Interviewer: The target is a fluoroacetyl-CoA-specific thioesterase-like domain-containing protein from Synergistales.

Target sequence: MDFNELFPVGTYRRMVKKVSVSDTVTNRSKALEEFMSTAAFLETMTQLAVEILDHKLPEGFVSVGVRSEVHNLAPAVLGDDVTFTVTVDRVEGNRVVLSMKADDPHGPVATGLQERVVVSTDLLEKRVWERFGGR

Starting nanobody, numbered sequentially along the chain: QVQLVESGGGMVQPGGSLRLSCAASGFPVINYIPSWVRRAPGKGPEWVSTITGKEGKTNYADSVKGRFTISRDNAKNTLYLQMNSLKPEDTALYYCAAQDEEHFDLHWGQGTQVTVSS

Structure prediction before any mutation:
């Protein structure tokens, strides 16, 4: 089975998000309280990546993030609309690389990259059991 | 190299039975998490069953519970799917999959066709 058939390179999802207090408080700094945090960009990228991949997967399989990058380019300000686009850039077996582009009305505010791996949920359950001694 | 080869597919009438085999080479099957996944014409892939661990814990999709049985023979390095009480909706290309527990690589066979004709 070829995951390129389920989510071909170029598959994307787009969302407009208004920057809210929940996006800014995660900067953990009063000096940055008006700006969307790096953690909020990561969360939004992850949400869109999962929406692209996981509803296409059969039951018993899930995508797991294994590497993420966020590159802040300009401040995204509380109350502004930010357009997020997450795109499948590469599919290599069960490994998927997605990119994020985030733009506000003034231009690019962030880019990102996330690598996800399709895994069996039974494998994940087994690893949890082994790590925690069956607790 | 890791290789998975499915066999045992064919045509069968509703209510019939088939036993699928998946011969594994290049790795011991006990060290992987094997699964059966099927793909009906014009549909996305559907997970069927997984067998895990040294105790052989099994899981099944609701659509096949009570009718299908996954098993393995570690001495022959082979995975099996016993399919009983077959229905037309079971018509699909059946793939064997195995996931490496260490590096999470997921390997597939080429599939074996099962056709349940009324």
């Amino acid at each position: 089975m070829d995951f390129n058939e389920l989510f071909p390179v170029g598959t994307y999802r787009r969302m407009v998000k208004k920057v809210s207090v929940s996006d800014t408080v995660t900067n953990r700094s009063k000096a940055l309280e008006e700006f969307m945090s790096t953690a909020a960009f990561l969360e939004t990228m992850t949400q869109l990546a999962v929406e692209i991949l996981d509803h296409k997967l059969p039951e018993g399989f899930v995508s797991v993030g294994v590497r993420s990058e966020v590159h802040n380019l300009a401040p995204a300000v509380l109350g502004d609309d930010v357009t997020f686009t997450v795109t499948v850039d590469r599919v290599e077996g069960n490994r998927v690389v997605l990119s994020m582009k985030a733009d506000d009305p003034h231009g690019p505010v962030a880019t990102g990259l996330q690598e996800r791996v399709v895994v069996s949920t039974d494998l994940l359950e087994k690893r949890v059991w082994e790590r925690f001694g069956g607790r | 190299q890791v290789q998975l080869v499915e066999s045992g597919g064919g045509m069968v009438q509703p209510g019939g039975s088939l036993r699928l085999s998946c011969a594994a080479s290049g790795f011991p099957v006990i060290n992987y998490i094997p699964s059966w996944v099927r793909r009906a014409p014009g549909k996305g892939p559907e997970w069927v069953s997984t067998i895990t661990g040294k105790e052989g814990k099994t899981n099944y999709a609701d659509s096949v519970k009570g009718r299908f049985t996954i098993s393995r023979d570690n001495a022959k390095n082979t995975l099996y799917l016993q399919m009983n009480s077959l229905k037309p909706e079971d018509t699909a290309l059946y793939y064997c999959a195995a996931q490496d527990e260490e590096h999470f690589d997921l390997h597939w066979g080429q599939g074996t066709q099962v056709t349940v004709s009324s």

Designer: Nothing here is measured; every structure and every change in binding is a model's prediction.

Interviewer: Can I order Ile33Lys+Lys57Arg+His103Asp+Phe104Glu without losing binding?

Designer: No, predicted binding drops. In the parent sequence, Ile33 rests against target Leu123 and Lys126, and Phe104 against target Val119, Leu123 and Arg127. Charges may suit this largely greasy patch poorly, but the candidate has no reliable structure to confirm that.

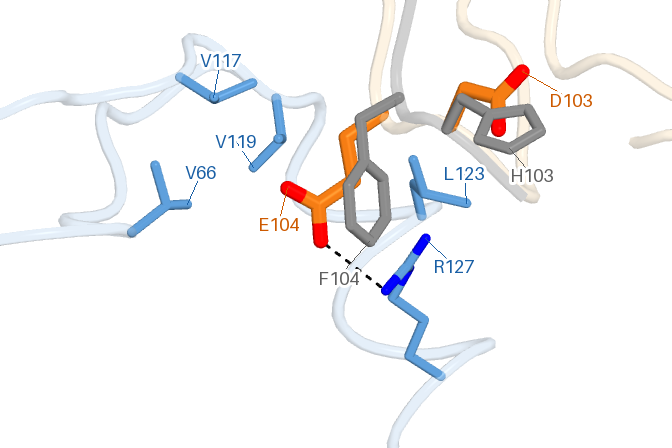
Phe104Glu+His103Asp near target Val119, Leu123 and Arg127, with old side chains gray, new ones orange and target residues blue. Here and below, any dashes link polar atoms that lie close in one sampled model; the text follows the consensus of the predictions, so the two can differ.

Interviewer: A colleague thinks Ser35Gly+Asp105Asn binds more poorly than the parent sequence. What is your view?

Designer: The prediction agrees with your colleague. Ser35 only grazes target Phe61, while Asp105 in CDR3 forms a salt bridge with target Arg95. Neutral asparagine cannot keep that pairing, a possible cause, though the new contacts are uncertain.

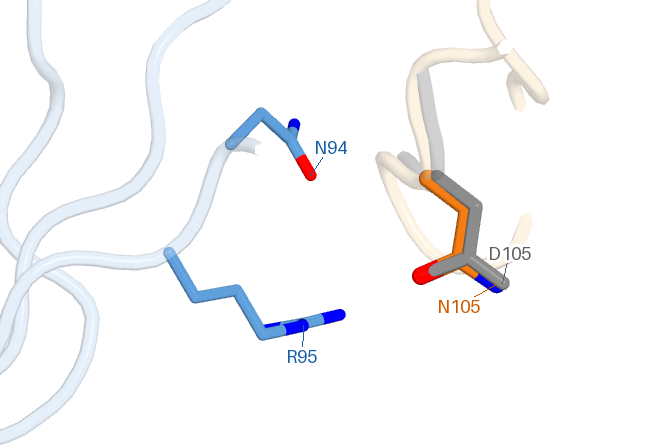
Asp105Asn beside target Asn94 and Arg95.

Interviewer: Tighter or looser after Lys57Glu+Asn59Arg?

Designer: Neither, really, in the model, so the parent sequence stays. In CDR2, position 57 loses its salt bridge to target Glu125, while position 59 trades a hydrogen bond to target Asp122 for a salt bridge. The changes may cancel.

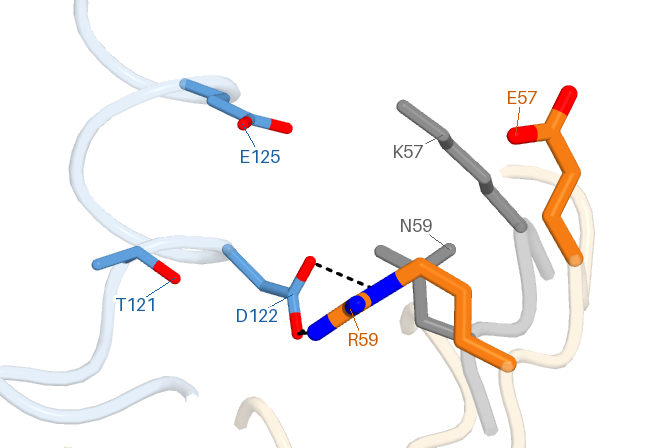
Lys57Glu+Asn59Arg near target Asp122 and Glu125.

Interviewer: Following Asp100Lys+Phe104Met, how does the binder compare with the parent sequence?

Designer: It is predicted to bind worse. This reverses a charge that skims target Leu123 and removes the ring lying on target Val119, Leu123 and Arg127. Either could matter, and the model cannot place this candidate reliably.

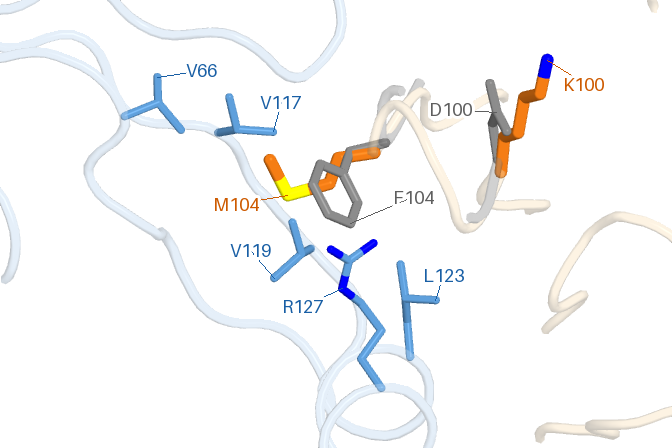
Asp100Lys+Phe104Met with target Val119, Leu123 and Arg127.

Interviewer: Can I order Lys57Tyr+Gln99Leu+Asp100Asn+Phe104Leu and expect to keep binding?

Designer: No, binding is expected to fall. Gln99 in CDR3 hydrogen-bonds to the target backbone at Val118 and Ser120, which a leucine side chain cannot do. With four mutations and no dependable structure, that is only one suspect.

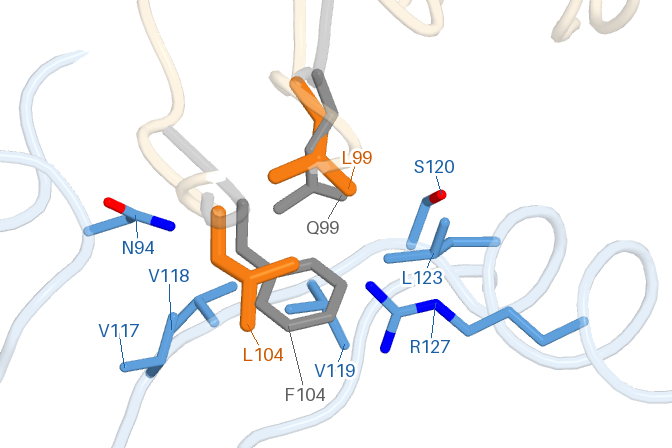
Gln99Leu+Phe104Leu near target Val118, Val119, Ser120 and Leu123.

Interviewer: Is my colleague right that Thr52Val+His103Thr weakens binding?

Designer: No, it is predicted to bind more strongly and becomes the parent sequence. Val52 in CDR2 keeps threonine's contact with target Asp122 and also reaches target Lys126, which binder Ile33 releases. A methyl in place of a hydroxyl may suit that lysine's hydrocarbon stem. Position 103 keeps its backbone hydrogen bond to target Arg95.

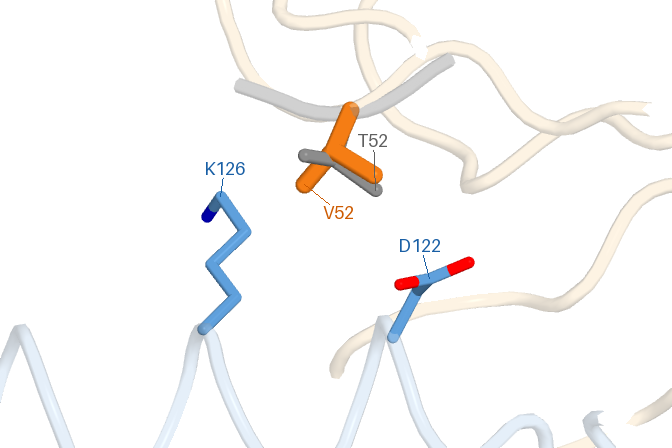
Thr52Val beside target Asp122 and Lys126.

Interviewer: Tighter or looser with Pro34Leu+Val52His?

Designer: Tighter, by prediction, and both carry forward. His52 retains valine's contacts and adds a hydrogen bond to target Asp122, as binder Thr50 loses its own. Binder Glu55 also gains a salt bridge to target Lys126. Like the proline before it, Leu34 makes no lasting target contact, so any contribution is probably indirect.

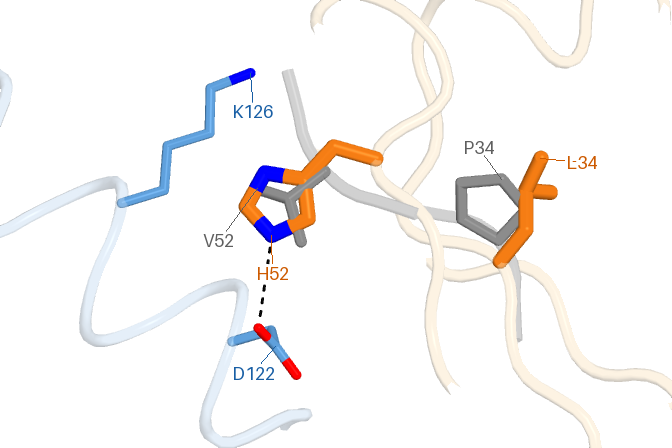
Pro34Leu+Val52His with target Asp122 and Lys126.

Interviewer: How does Thr50His+His52Ala compare with the parent sequence?

Designer: Its computed binding is far worse. Thr50 and His52 both lie against target Asp122. Alanine gives up the side-chain hydrogen bond, and histidine at 50 may crowd the site, though no trustworthy structure emerges.

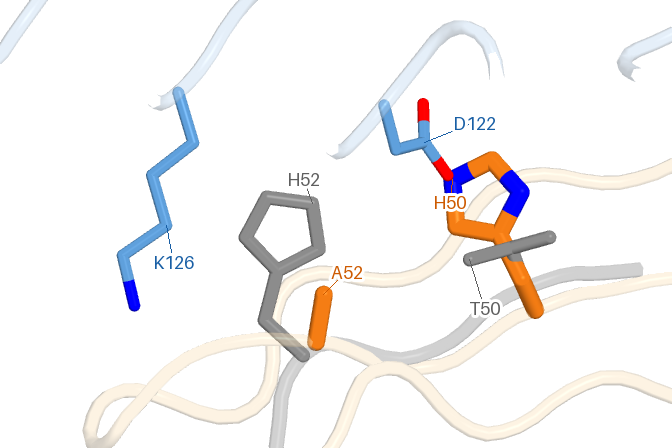
Thr50His+His52Ala near target Asp122 and Lys126.

Interviewer: Is Ile33Arg+Ser35Val+Asn59Leu+Glu101Met safe to order, as far as binding goes?

Designer: No, predicted binding falls sharply. The new side chains cannot supply Asn59's hydrogen bond to target Asp122 or Glu101's salt bridge to target Lys126, and a charge replaces the isoleucine against target Leu123. The complex is too uncertain to say which matters.

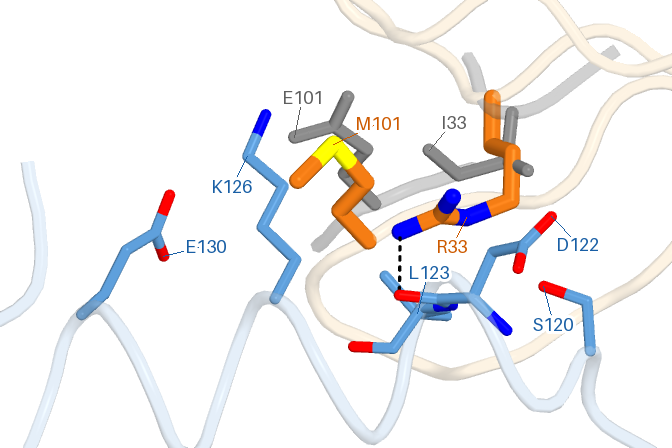
Ile33Arg+Glu101Met near target Asp122, Leu123 and Lys126.

Interviewer: My colleague expects poorer binding from Thr50Asn+Gln99Leu. Do you?

Designer: Yes, far poorer in the model, with no clear bound arrangement. Thr50 touches target Asp122, and leucine again forfeits Gln99's hydrogen bonds to the target backbone. Both candidates with Leu99 lose, suggesting those bonds matter, but neither isolates the mutation.

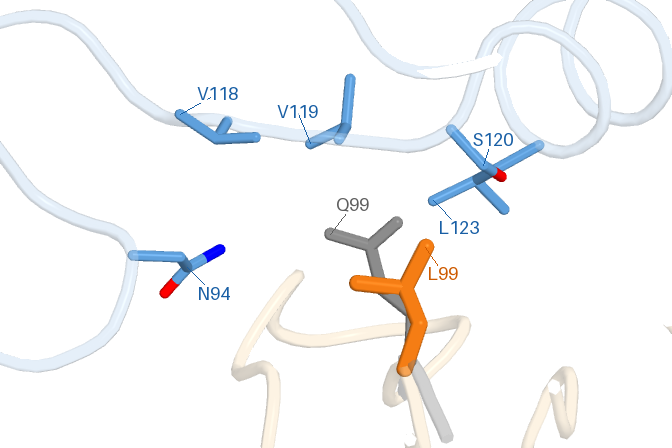
Gln99Leu beside target Val118, Val119 and Ser120.

Interviewer: Tighter or looser after Ser35Met+Thr50Lys+Glu55Tyr+Glu101Ile?

Designer: Much looser, the model predicts. Glu55 and Glu101 both pair with target Lys126, and both charges disappear. Longer side chains at 35 and 50 might also fit badly, but their placement is unresolved.

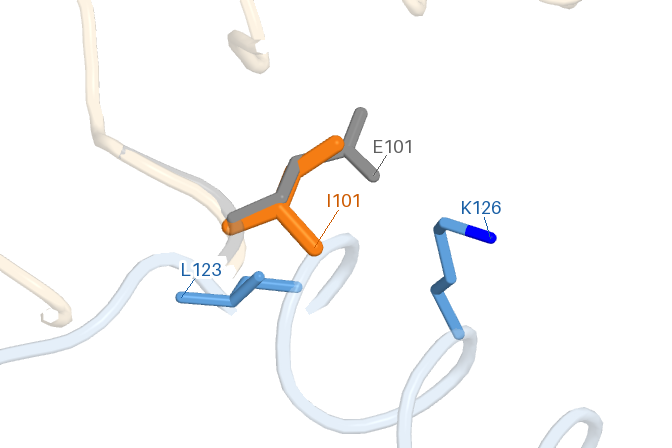
Glu101Ile beside target Leu123 and Lys126.

Interviewer: Following Ser35Lys+His52Lys+Thr103Asn+Phe104Leu, how does binding compare?

Designer: It is predicted to improve, making this the parent sequence. Where serine merely brushes target Phe61, Lys35 in CDR1 lies against it, hydrogen-bonds to target Ser120 and forms a salt bridge with target Asp122. Lys52 pairs with target Asp122 and Glu125. In CDR3, Leu104 keeps target Val119 but exchanges Leu123 and Arg127 for Val117, and position 103 loses its bond to target Arg95. Matching the acidic patch plausibly outweighs the losses, which include binder Glu55's salt bridge.

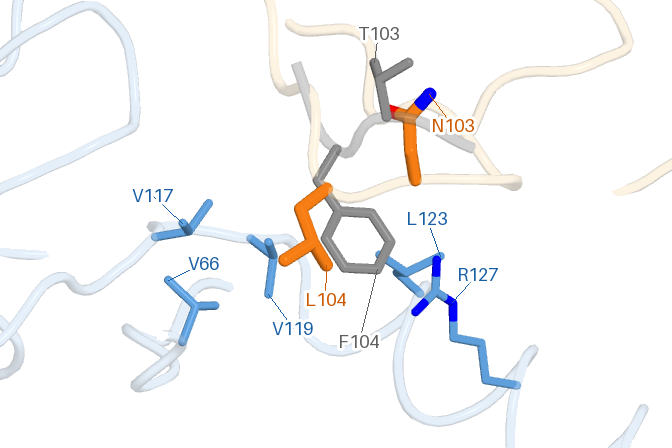
Thr103Asn+Phe104Leu near target Val117, Val119, Leu123 and Arg127.

Interviewer: Can I order Asp100Ile+Glu102Asp+Leu104Glu+Leu106Ile without losing binding?

Designer: No, a large drop is predicted. Glu104 gains a salt bridge to target Arg127 but puts a charge against target Val119 and Leu123, which may be costly. Position 102 loses its backbone hydrogen bond to that arginine, and Lys35 its bond to target Ser120. Ile106 retains leucine's contacts, and position 100 stays peripheral.

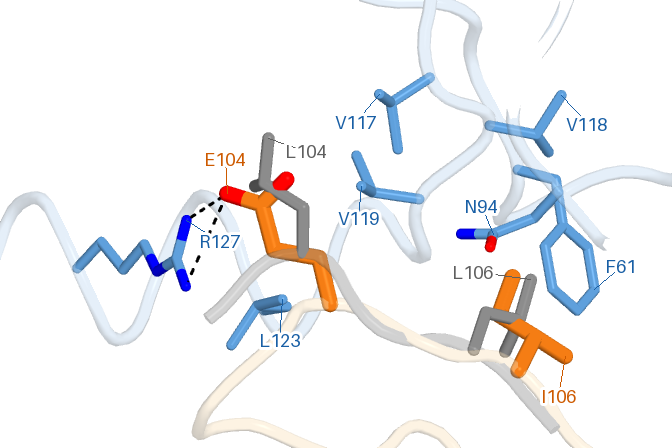
Leu104Glu+Leu106Ile near target Phe61, Val119, Leu123 and Arg127.

Interviewer: Does Lys35Ala+Leu104Gln bind more poorly, as my colleague thinks?

Designer: Yes, by a wide predicted margin. Alanine loses Lys35's contacts with target Phe61, Ser120 and Asp122. Gln104 keeps the backbone hydrogen bond to target Asn94 but leaves target Val117 and brings a polar amide to a greasy surface. Both mutations may contribute.

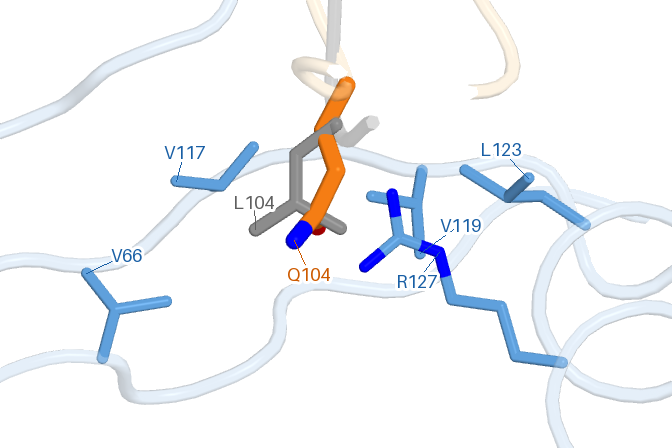
Leu104Gln near target Val117, Val119 and Leu123.

Interviewer: Tighter or looser with Ile33Phe+Glu101Ile?

Designer: Looser, as modelled, so the parent sequence stays. Phe33 adds target Lys126 to isoleucine's contacts with Asp122 and Leu123. Ile101 still touches that lysine but loses the salt bridge, which the extra packing may not repay.

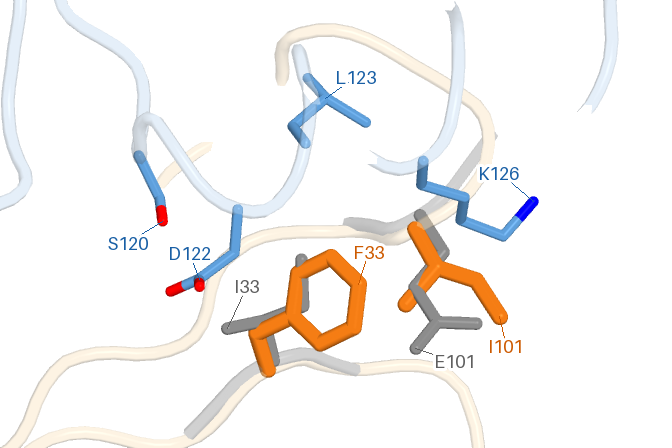
Ile33Phe+Glu101Ile near target Asp122, Leu123 and Lys126.

Interviewer: Which candidate ranks highest overall?

Designer: The one carrying Pro34Leu+Ser35Lys+Thr52Lys+His103Asn+Phe104Leu relative to the start. It is predicted to bind far better than the starting nanobody, with moderate confidence in its interface.

Its sequence is: QVQLVESGGGMVQPGGSLRLSCAASGFPVINYILKWVRRAPGKGPEWVSTIKGKEGKTNYADSVKGRFTISRDNAKNTLYLQMNSLKPEDTALYYCAAQDEENLDLHWGQGTQVTVSS

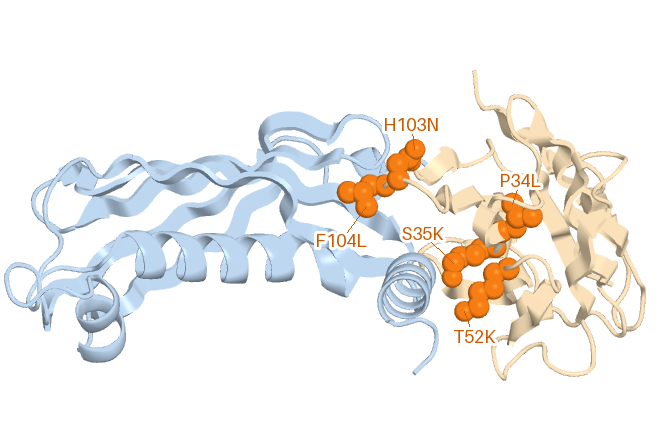
The whole final complex, with the target pale blue, the binder pale orange and side chains that differ from the start as orange spheres.

Interviewer: What does this target want from a binder?

Designer: The predictions favor complementary charges along the target's helix: lysines at binder positions 35 and 52 for the acidic patch of Asp122 and Glu125, and glutamate at 101 for Lys126. They also favor Gln99 for bonding to the target backbone, and hydrophobic side chains at 33, 104 and 106 against target Leu123, Val119 and Phe61, respectively. The framework, never varied here, adds packing from Val37, Pro45, Trp47 and Trp108, and a salt bridge from Arg39 to target Glu5.

The predictions disfavor candidates with glutamate or glutamine at 104, a positive charge at 33, hydrophobic replacements at 99 or 101, or larger residues at 50. Since every candidate combines mutations, each preference remains an inference.